This site on UPF0235 protein GCM10011489_01620, from Mycobacteriales, poses a mixed chemical problem. Isoleucines and a glycine-rich stretch lie among arginines and aspartates, so an antibody has to cover nonpolar surface and exposed backbone while accommodating charges of both signs.

Target sequence: MAKKNTPRQNTPNPGTPNESGSKESGIPETMTVTVKPGSRKGPLVETAPDGTVTVYVREPATEGRANKAVGEVIARHLGVPKSRVSLIGGATARIKRFRID

Starting antibody variable domains: VH: DVQLQESGPSLVKPSQTLSLTCSVTGDSVGNDLWSWIRKFPGNRLEYMGYVAIDGRTSYNPSLKSRISITRDTSKNQYYLDLNSVTTEDTATYYCANDDFEYWGQGTLVTVSA VL: DIVLTQSPATLSVTPGNSVSLSCRASQSVIFFLHWYQQKSHESPRLLIKYASERASGIPSRFRGRGRGTRFRLSINSVETEDFGMYFCQQLLSDLTTFGGGTKLEIK

Computed backbone of the complex, before any changes:
């Protein structure tokens, strides 16, 4: 099981096992992404040369629909079940943080 | 319009647990990520950790054996517990929201015998 | 840990003159850098988000720029209300960190 989407830091999750470093090769514990909702480019994940990650979704930015769609796109991108990806910050912001369990 | 306010004791004895409350108005505690930050004498800021939208936490590794952050959505509050304090934990403690646009006023906690 | 080094430690300026404050990161934080003002007995006030975006209600005399490891905050035509401490913060990592601050004081 994997975790967060900010470039990997040694910040364990207290109360549940949250391991230093990724438990799975190439799966971060958290991800921080810039979201482009309502985009015909979506569903798409772009990683820039500087490491920034942009997620494009077709869903509009209303009532959390984009947030759910972004989580599903991230899960597909990482090759993990969507149930492992949850929004942890930035619910109403264009920069969002997701945890990968 | 989001407002945060810290409350709790201003004086704690060494070896005790420092317990603070952040009261939130203008948003639900369950809808955002909420942080604790402290400022030591000498103007050094230290990020302590957060409770996330999903209810899980992440802590500064320097504090992880002593810190607990929890929330209560029915009271619209979240909390800091810092165990086994020493005089080195004397600081002004702040609560803040996810993007750090809203901060509480800060509360000075002195750890002294 | 990502270390942020702010310089100078203290900057003296006559109101009406302009200043530039520096924040250097020990490794790239891309654009994940915030700037804060903190006056005596007040909480930090967010000035600049993500290197260059002014926070709500922040006057246009405050400008942020930079990317990677080198960031600057400019204050054009400093006003008497601008004196105080200024901090940078990186938010690239889950463990966010702060710089040591620059004190802006009247010359």
């Amino acid at each position: 099981m994997a975790k967060k989407n900010t470039p990997r830091q040694n910040t364990p999750n207290p109360g549940t096992p949250n391991e230093s470093g990724s438990k799975e090769s190439g799966i971060p514990e958290t991800m921080t992404v810039t979201v482009k909702p309502g985009s015909r480019k979506g569903p798409l994940v772009e990683t820039a040369p500087d490491g920034t990650v942009t997620v494009y979704v077709r869903e509009p930015a209303t009532e959390g629909r984009a947030n759910k769609a972004v989580g599903e796109v991230i899960a597909r991108h990482l090759g993990v079940p969507k149930s492992r990806v949850s929004l942890i910050g930035g619910a109403t912001a264009r920069i969002k943080r997701f945890r990968i369990d | 319009d989001v407002q945060l306010q810290e409350s709790g004791p201003s004086l704690v004895k060494p070896s005790q647990t420092l317990s603070l409350t952040c009261s939130v108005t203008g948003d639900s505690v369950g809808n955002d990520l909420w942080s604790w930050i402290r400022k030591f004498p000498g103007n050094r800021l230290e990020y302590m950790g957060y409770v996330a939208i999903d209810g899980r936490t992440s802590y500064n590794p320097s504090l992880k054996s002593r810190i607990s952050i929890t929330r209560d959505t029915s009271k619209n509050q979240y909390y800091l517990d810092l165990n086994s304090v020493t005089t080195e934990d004397t600081a002004t403690y702040y609560c803040a929201n996810d993007d750090f646009e809203y901060w509480g006023q800060g509360t000075l906690v002195t750890v002294s015998a | 840990d990502i270390v942020l080094t702010q310089s100078p430690a203290t900057l003296s300026v006559t109101p009406g003159n302009s200043v530039s404050l520096s924040c250097r990161a020990s490794q790239s934080v891309i654009f994940f850098l915030h700037w804060y003002q903190q006056k005596s007995h007040e909480s930090p006030r967010l000035l600049i988000k993500y290197a260059s975006e002014r926070a709500s209600g922040i006057p246009s005399r405050f400008r942020g720029r930079g990317r990677g490891t080198r960031f600057r905050l400019s204050i054009n035509s400093v006003e008497t209300e601008d004196f105080g401490m200024y901090f940078c913060q990186q938010l690239l990592s889950d463990l966010t960190t702060f710089g040591g601050g620059t004190k802006l004081e009247i010359k």

Residues are numbered sequentially along each chain, not by an antibody scheme. All structures and binding effects here are model predictions, and experiments might show something different.

At the start, the heavy chain lies against target L87 to G89 and forms salt bridges with R97, R99 and D101. The light chain covers target T32, T52 and I95 and pairs with the charges of D50, R94 and R97. Each design is built on, and compared with, the best one so far, called the template.

## Design 1: light-chain I30R/S93R

Light-chain I30R/S93R is predicted to leave binding about the same. I30 packs against target T52, whereas R30, in a shifted pose, lies against D50 and G51 and hydrogen bonds to the G51 backbone. Position 93 has no lasting contact with either side chain. One contact seems simply to stand in for another, and the template is unchanged.

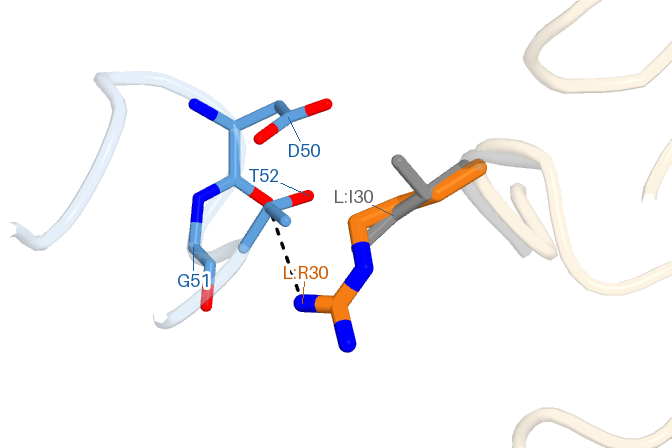
Light-chain I30R beside target D50, G51 and T52, with the old side chain gray, the new one orange and target residues blue. The close-ups each come from a single predicted structure, whose polar contacts are dashed; a bond that most other predictions lack is treated as absent in the text.

## Design 2: heavy-chain T57A

Heavy-chain T57A is predicted to strengthen binding. Neither threonine nor alanine holds a steady contact with the target, but the pose shifts and heavy-chain I53 gains packing against target A91. The benefit may be indirect, through the seating of CDR-H2, although the contacts do not establish why. This design becomes the template.

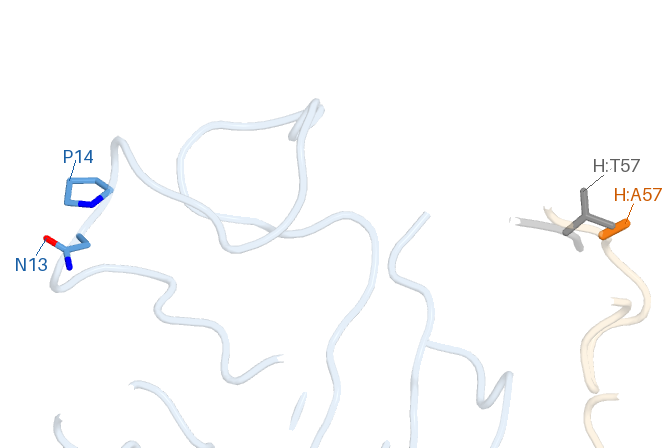
Heavy-chain T57A with target N13 and P14.

## Design 3: light-chain I30D/F32Y

Light-chain I30D/F32Y is predicted to bind far worse. D30 still touches target T52 and adds a hydrogen bond to it, but brings a negative charge close to D50. Y32 keeps the phenylalanine's packing on target T32 and I95, reaches T52 and hydrogen bonds to T34.

As the pose moves, heavy-chain I53 loses target A91 and light-chain F31 loses T52. Repulsion between the aspartates plausibly outweighs the new hydrogen bonds, though neither replacement is tested alone.

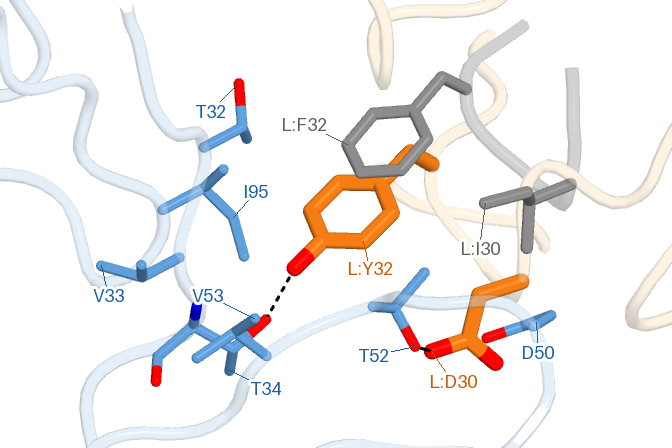
Light-chain I30D/F32Y among target T32, T34, D50, T52 and I95.

## Design 4: heavy-chain L33V/F100G

Heavy-chain L33V/F100G is computed to be strongly unfavorable, and no reliable pose emerges. In the template, L33 rests on target I88 and G89, which a shorter valine might not reach. F100 has no steady target contact, but replacing its ring with glycine could loosen CDR-H3. Either change could be responsible.

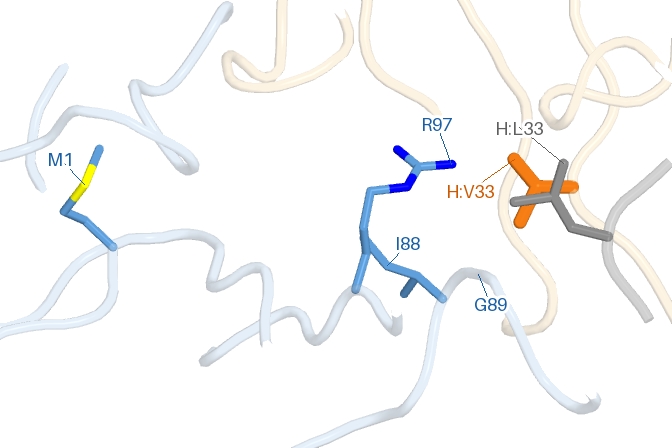
Heavy-chain L33V near target I88, G89 and R97.

## Design 5: light-chain F31L/F32Q

Light-chain F31L/F32Q comes out behind in the prediction. F31 packs against target T52, and F32 against T32 and I95. Afterwards the pose shifts, L31 has no persistent contact and Q32 only grazes T32. The rings probably cover this patch of methyl-bearing side chains better than a smaller leucine and a polar glutamine can.

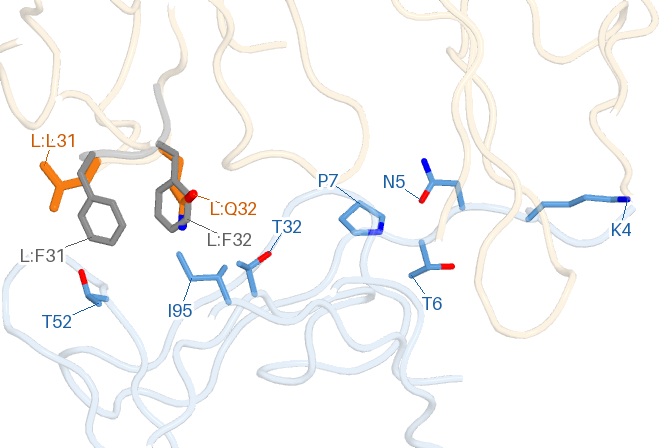
Light-chain F31L/F32Q with target T32, T52 and I95.

## Design 6: light-chain E53Y

Light-chain E53Y is predicted to weaken binding. The glutamate forms a salt bridge with target R94, while the tyrosine finds no stable partner in the altered pose. An aromatic ring can stack against arginine, but this one does not, which suggests that the negative charge is what counts here.

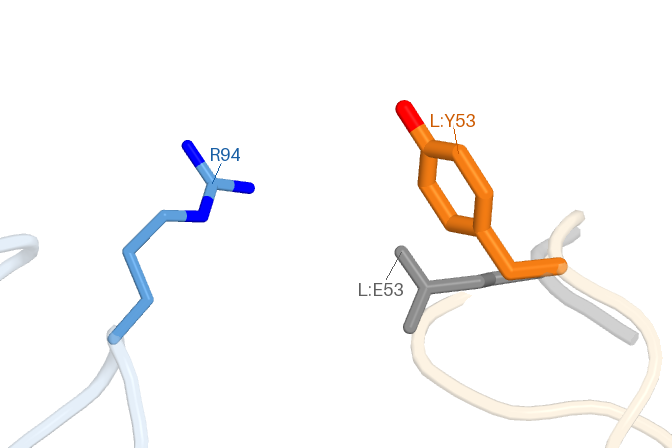
Light-chain E53Y beside target R94.

## Design 7: heavy-chain I53V

With heavy-chain I53V, the antibody is predicted to bind worse. Isoleucine packs across target L87, I88, G89 and A91 and makes a backbone hydrogen bond with I88. Valine keeps that bond but packs only on I88, and light-chain F31 also loses target T52. Valine is just one carbon smaller, so a close nonpolar fit appears to matter on top of the backbone pairing.

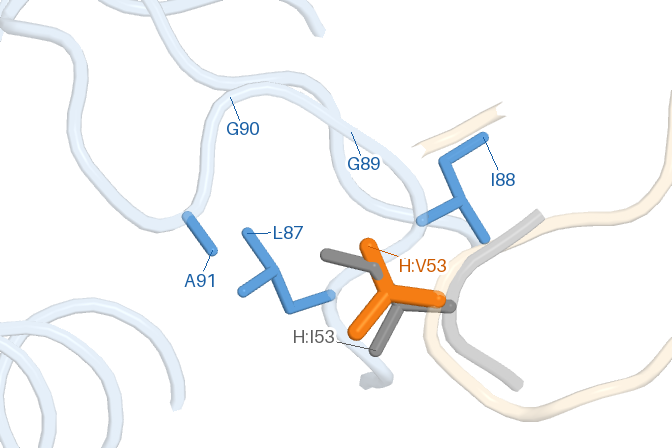
Heavy-chain I53V along target L87 to A91.

## Design 8: heavy-chain D54K/D98I

Heavy-chain D54K/D98I is predicted to be severely damaging, leaving the complex without a dependable pose. In the template, D54 pairs with target R99, while D98 touches G89 and hydrogen bonds to the G90 backbone. Lysine would put a positive charge beside R99, and isoleucine has no side-chain group for that hydrogen bond. The two effects cannot be separated here.

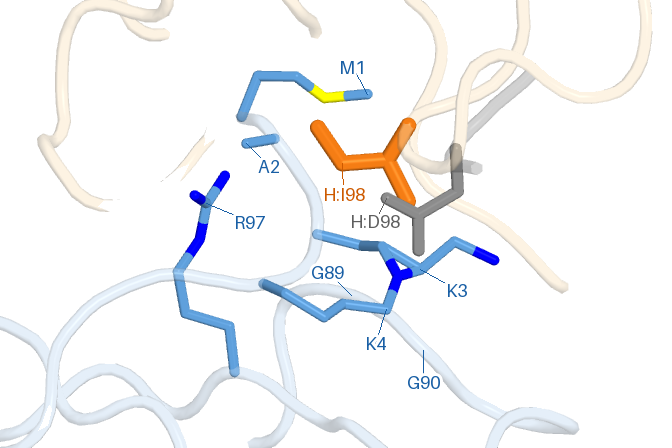
Heavy-chain D98I, laid onto the template's pose, near target G89, G90 and R97.

## Design 9: heavy-chain L33V/R56W

Heavy-chain L33V/R56W falls far behind in the prediction, and the antibody cannot be placed with confidence. Besides shortening the leucine that covers target I88 and G89, it removes an arginine that lies against R99 and forms a salt bridge with D101. Tryptophan is bulky and cannot supply that charge. L33V is shared with design 4, which makes it a suspect without isolating it.

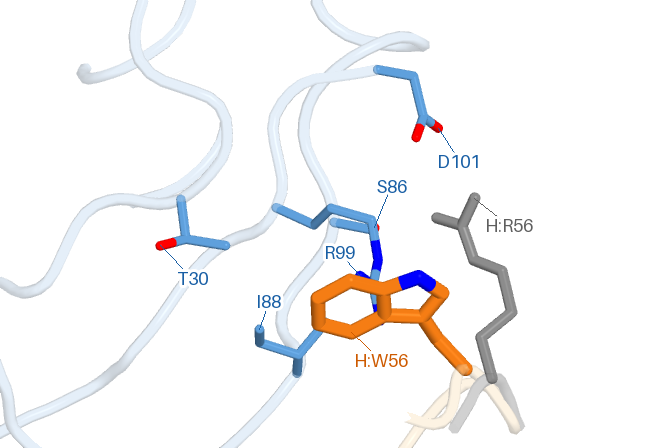
Heavy-chain R56W, laid onto the template's pose, near target S86, I88, R99 and D101.

## Design 10: heavy-chain D54Q

Heavy-chain D54Q is predicted to weaken binding sharply, and no convincing pose remains. Glutamine is polar, but it is longer than aspartate and lacks the charge for the salt bridge with target R99. This single replacement shows how sensitive the position is, and suggests that losing D54 could be enough to explain design 8.

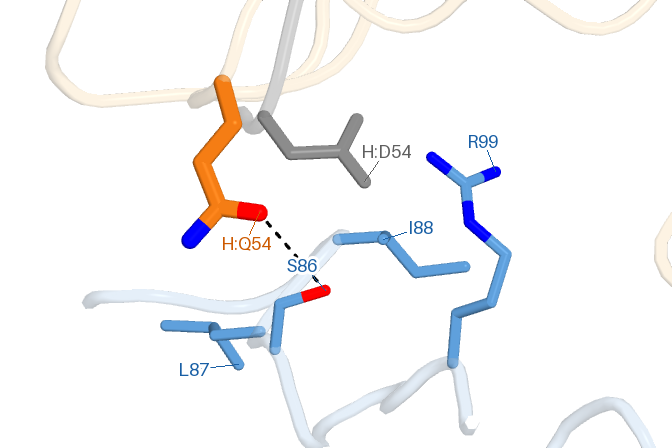
Heavy-chain D54Q near target S86, I88 and R99.

## Design 11: heavy-chain R56Y/D99I

Heavy-chain R56Y/D99I is computed to be unfavorable. Y56 still packs on target R99 and avoids the arginine's like-charge contact with it, but gives up the salt bridge to D101. Heavy-chain position 99 has no steady contact before or after.

The pose shifts, costing the contacts of heavy-chain D98 with target G89, light-chain F31 with T52, and light-chain D94 with R97 through a backbone hydrogen bond. The lost salt bridge may contribute, but so may D99I.

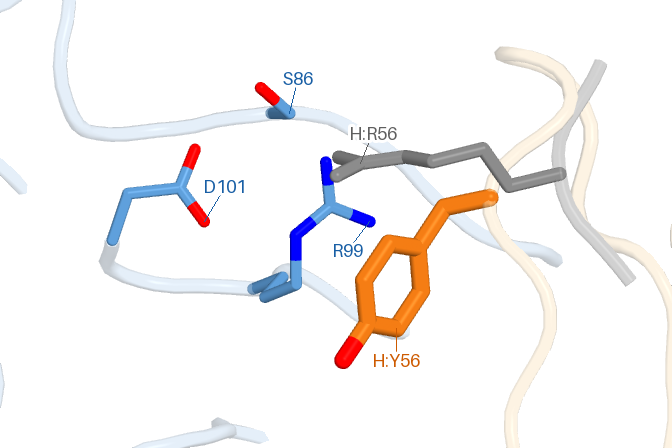
Heavy-chain R56Y with target S86, R99 and D101.

## Design 12: heavy-chain R56K/Y59W

Heavy-chain R56K/Y59W is predicted to be advantageous. Lysine preserves both the packing on target R99 and the salt bridge with D101. Where Y59 has no lasting contact, W59 lies against target N13, G15, T16 and P17 and forms backbone hydrogen bonds with T16 and N18. In the new pose, light-chain L95 also reaches N18.

Engaging this N-terminal loop could explain the gain, as could a better fit of lysine beside R99. Both replacements enter the template.

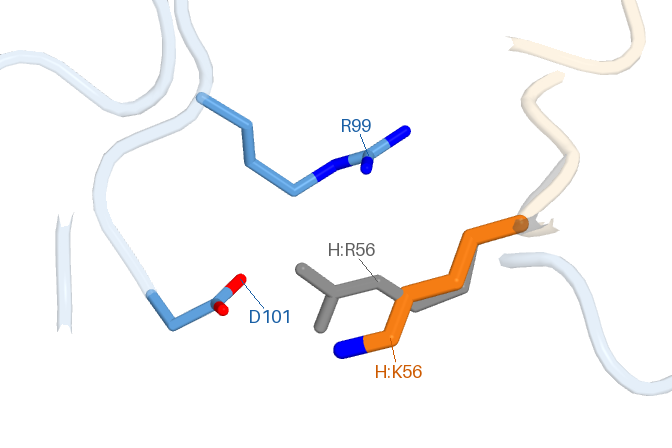
Heavy-chain R56K with target R99 and D101, the old binder laid onto the new pose.

## Design 13: heavy-chain A57S/D98W

Heavy-chain A57S/D98W comes out ahead in the prediction. Serine keeps the backbone hydrogen bond that A57 now makes with target T16. D98 touches only target G89 and the G90 backbone, whereas W98 spreads over G89, G90, I95, K96 and R97 and hydrogen bonds to the I95 backbone. As the pose adjusts, heavy-chain D32 picks up a hydrogen bond to the G90 backbone.

Glycines leave room for a flat ring, and the indole NH can serve a backbone carbonyl. W98 is thus the likelier contributor, though it is not isolated, and both replacements are carried forward.

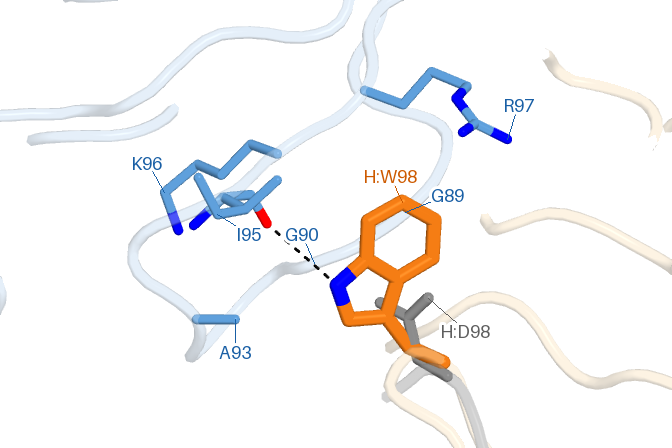
Heavy-chain D98W among target G89, G90, I95, K96 and R97.

## Design 14: heavy-chain D99L

Heavy-chain D99L is predicted to weaken binding. The aspartate has no steady target contact, and leucine merely brushes target A93. The shifted pose takes light-chain F31 off target I95, while heavy-chain I53 gains A91 and light-chain L92 gains backbone hydrogen bonds with T32 and R97. These mixed changes do not clearly explain the result. D99 may help to shape CDR-H3, which would also fit design 11.

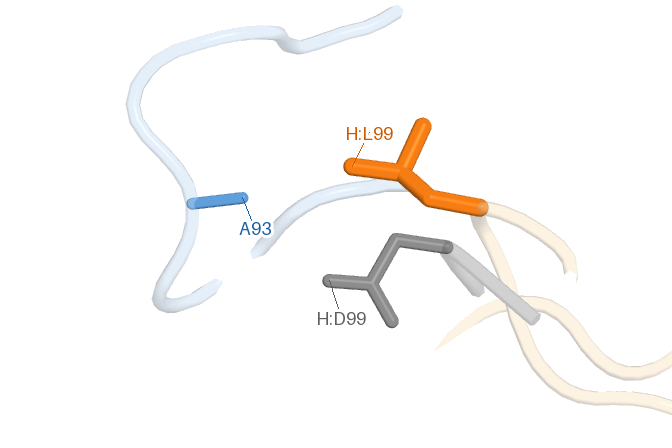
Heavy-chain D99L beside target A93.

## Design 15: heavy-chain A52M/W98L

Heavy-chain A52M/W98L is predicted to bind much worse, with no trustworthy pose. A52 sits against target I88, where methionine may be too large. Leucine at 98 lacks both the broad ring that covers target G89, G90 and I95 to R97 and the NH for a side-chain hydrogen bond. Crowding, lost coverage or both may be at work.

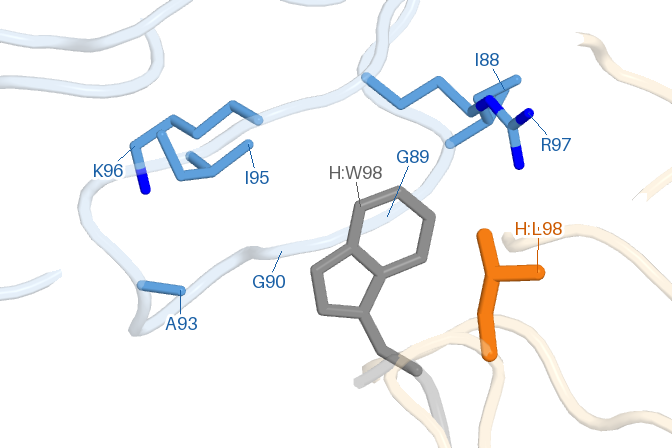
Heavy-chain W98L near target G89, G90, I95, K96 and R97.

## Design 16: heavy-chain D54N, light-chain Y50F

Heavy-chain D54N with light-chain Y50F comes out behind in the prediction. N54 hydrogen bonds to target S86 in place of the salt bridge with R99, while F50 packs on I95 as the tyrosine does. Heavy-chain K56 loses its packing on target R99 and W98 its packing on I95, although new contacts form with A91, T30 and T32. Given design 10, the missing charge at 54 is the more probable cause.

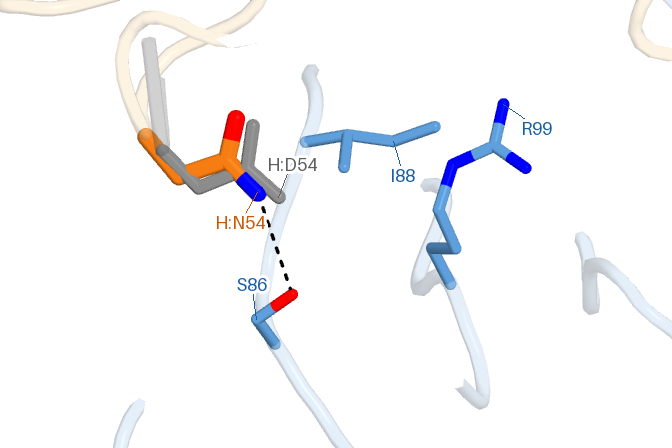
Heavy-chain D54N with target S86, I88 and R99.

## Design 17: heavy-chain W59Y, light-chain F32Y

Heavy-chain W59Y with light-chain F32Y is predicted to be tolerated, with little net change. The pose shifts, and Y59 keeps none of the tryptophan's contacts with target G15 to N18. Y32 retains target T32 but loses I95. The contacts do not explain why this costs so little, and the result cautions against crediting W59 alone for design 12. The template stays.

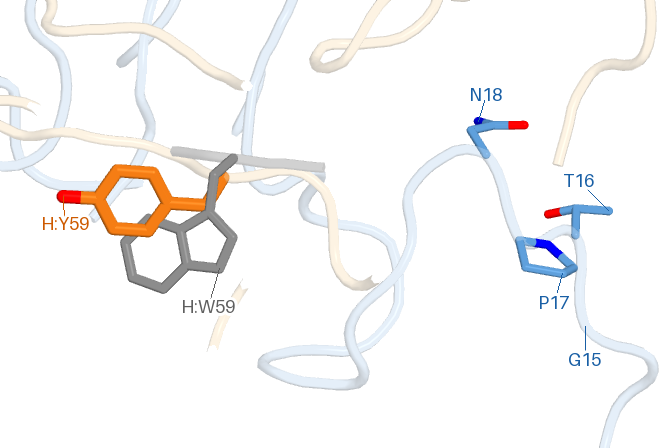
Heavy-chain W59Y beside target G15, T16, P17 and N18.

Design 13 is the best overall. It carries heavy-chain R56K/T57S/Y59W/D98W with the original light chain, has a confidently modelled interface, and is predicted to bind far better than the start.

Final sequences: VH: DVQLQESGPSLVKPSQTLSLTCSVTGDSVGNDLWSWIRKFPGNRLEYMGYVAIDGKSSWNPSLKSRISITRDTSKNQYYLDLNSVTTEDTATYYCANWDFEYWGQGTLVTVSA VL: DIVLTQSPATLSVTPGNSVSLSCRASQSVIFFLHWYQQKSHESPRLLIKYASERASGIPSRFRGRGRGTRFRLSINSVETEDFGMYFCQQLLSDLTTFGGGTKLEIK

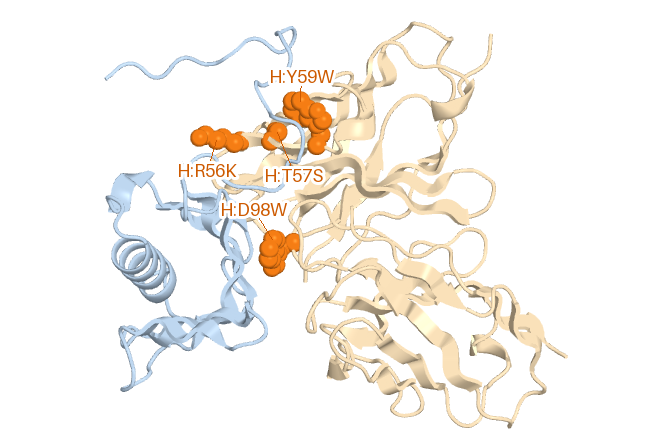
The whole final complex, with the target pale blue, the binder pale orange and side chains that differ from the start as orange spheres.

The predictions favor close nonpolar packing over target L87 to G90, paired with complementary charges nearby. The clearest evidence, from single replacements, supports heavy-chain I53 against I88, heavy-chain D54 opposite R99 and light-chain E53 opposite R94. Heavy-chain D99 is also preferred, despite having no steady contact.

Combined replacements point, less firmly, to a large aromatic at heavy-chain 98 between target G89 and R97, a positive side chain at heavy-chain 56 for D101, leucine at heavy-chain 33 and a small residue at heavy-chain 52. They also favor aromatic rings at light-chain 31 and 32, around target T32 and I95. Contact between heavy-chain 57 to 59 and the target's N-terminal loop accompanies the later gains, but its value is uncertain.

The changes to avoid, according to the predictions, are neutralizing the acids that face target R94 and R99, shrinking the side chains that cover I88, G89 and I95, making heavy-chain 99 aliphatic, and probably placing a negative charge beside target D50.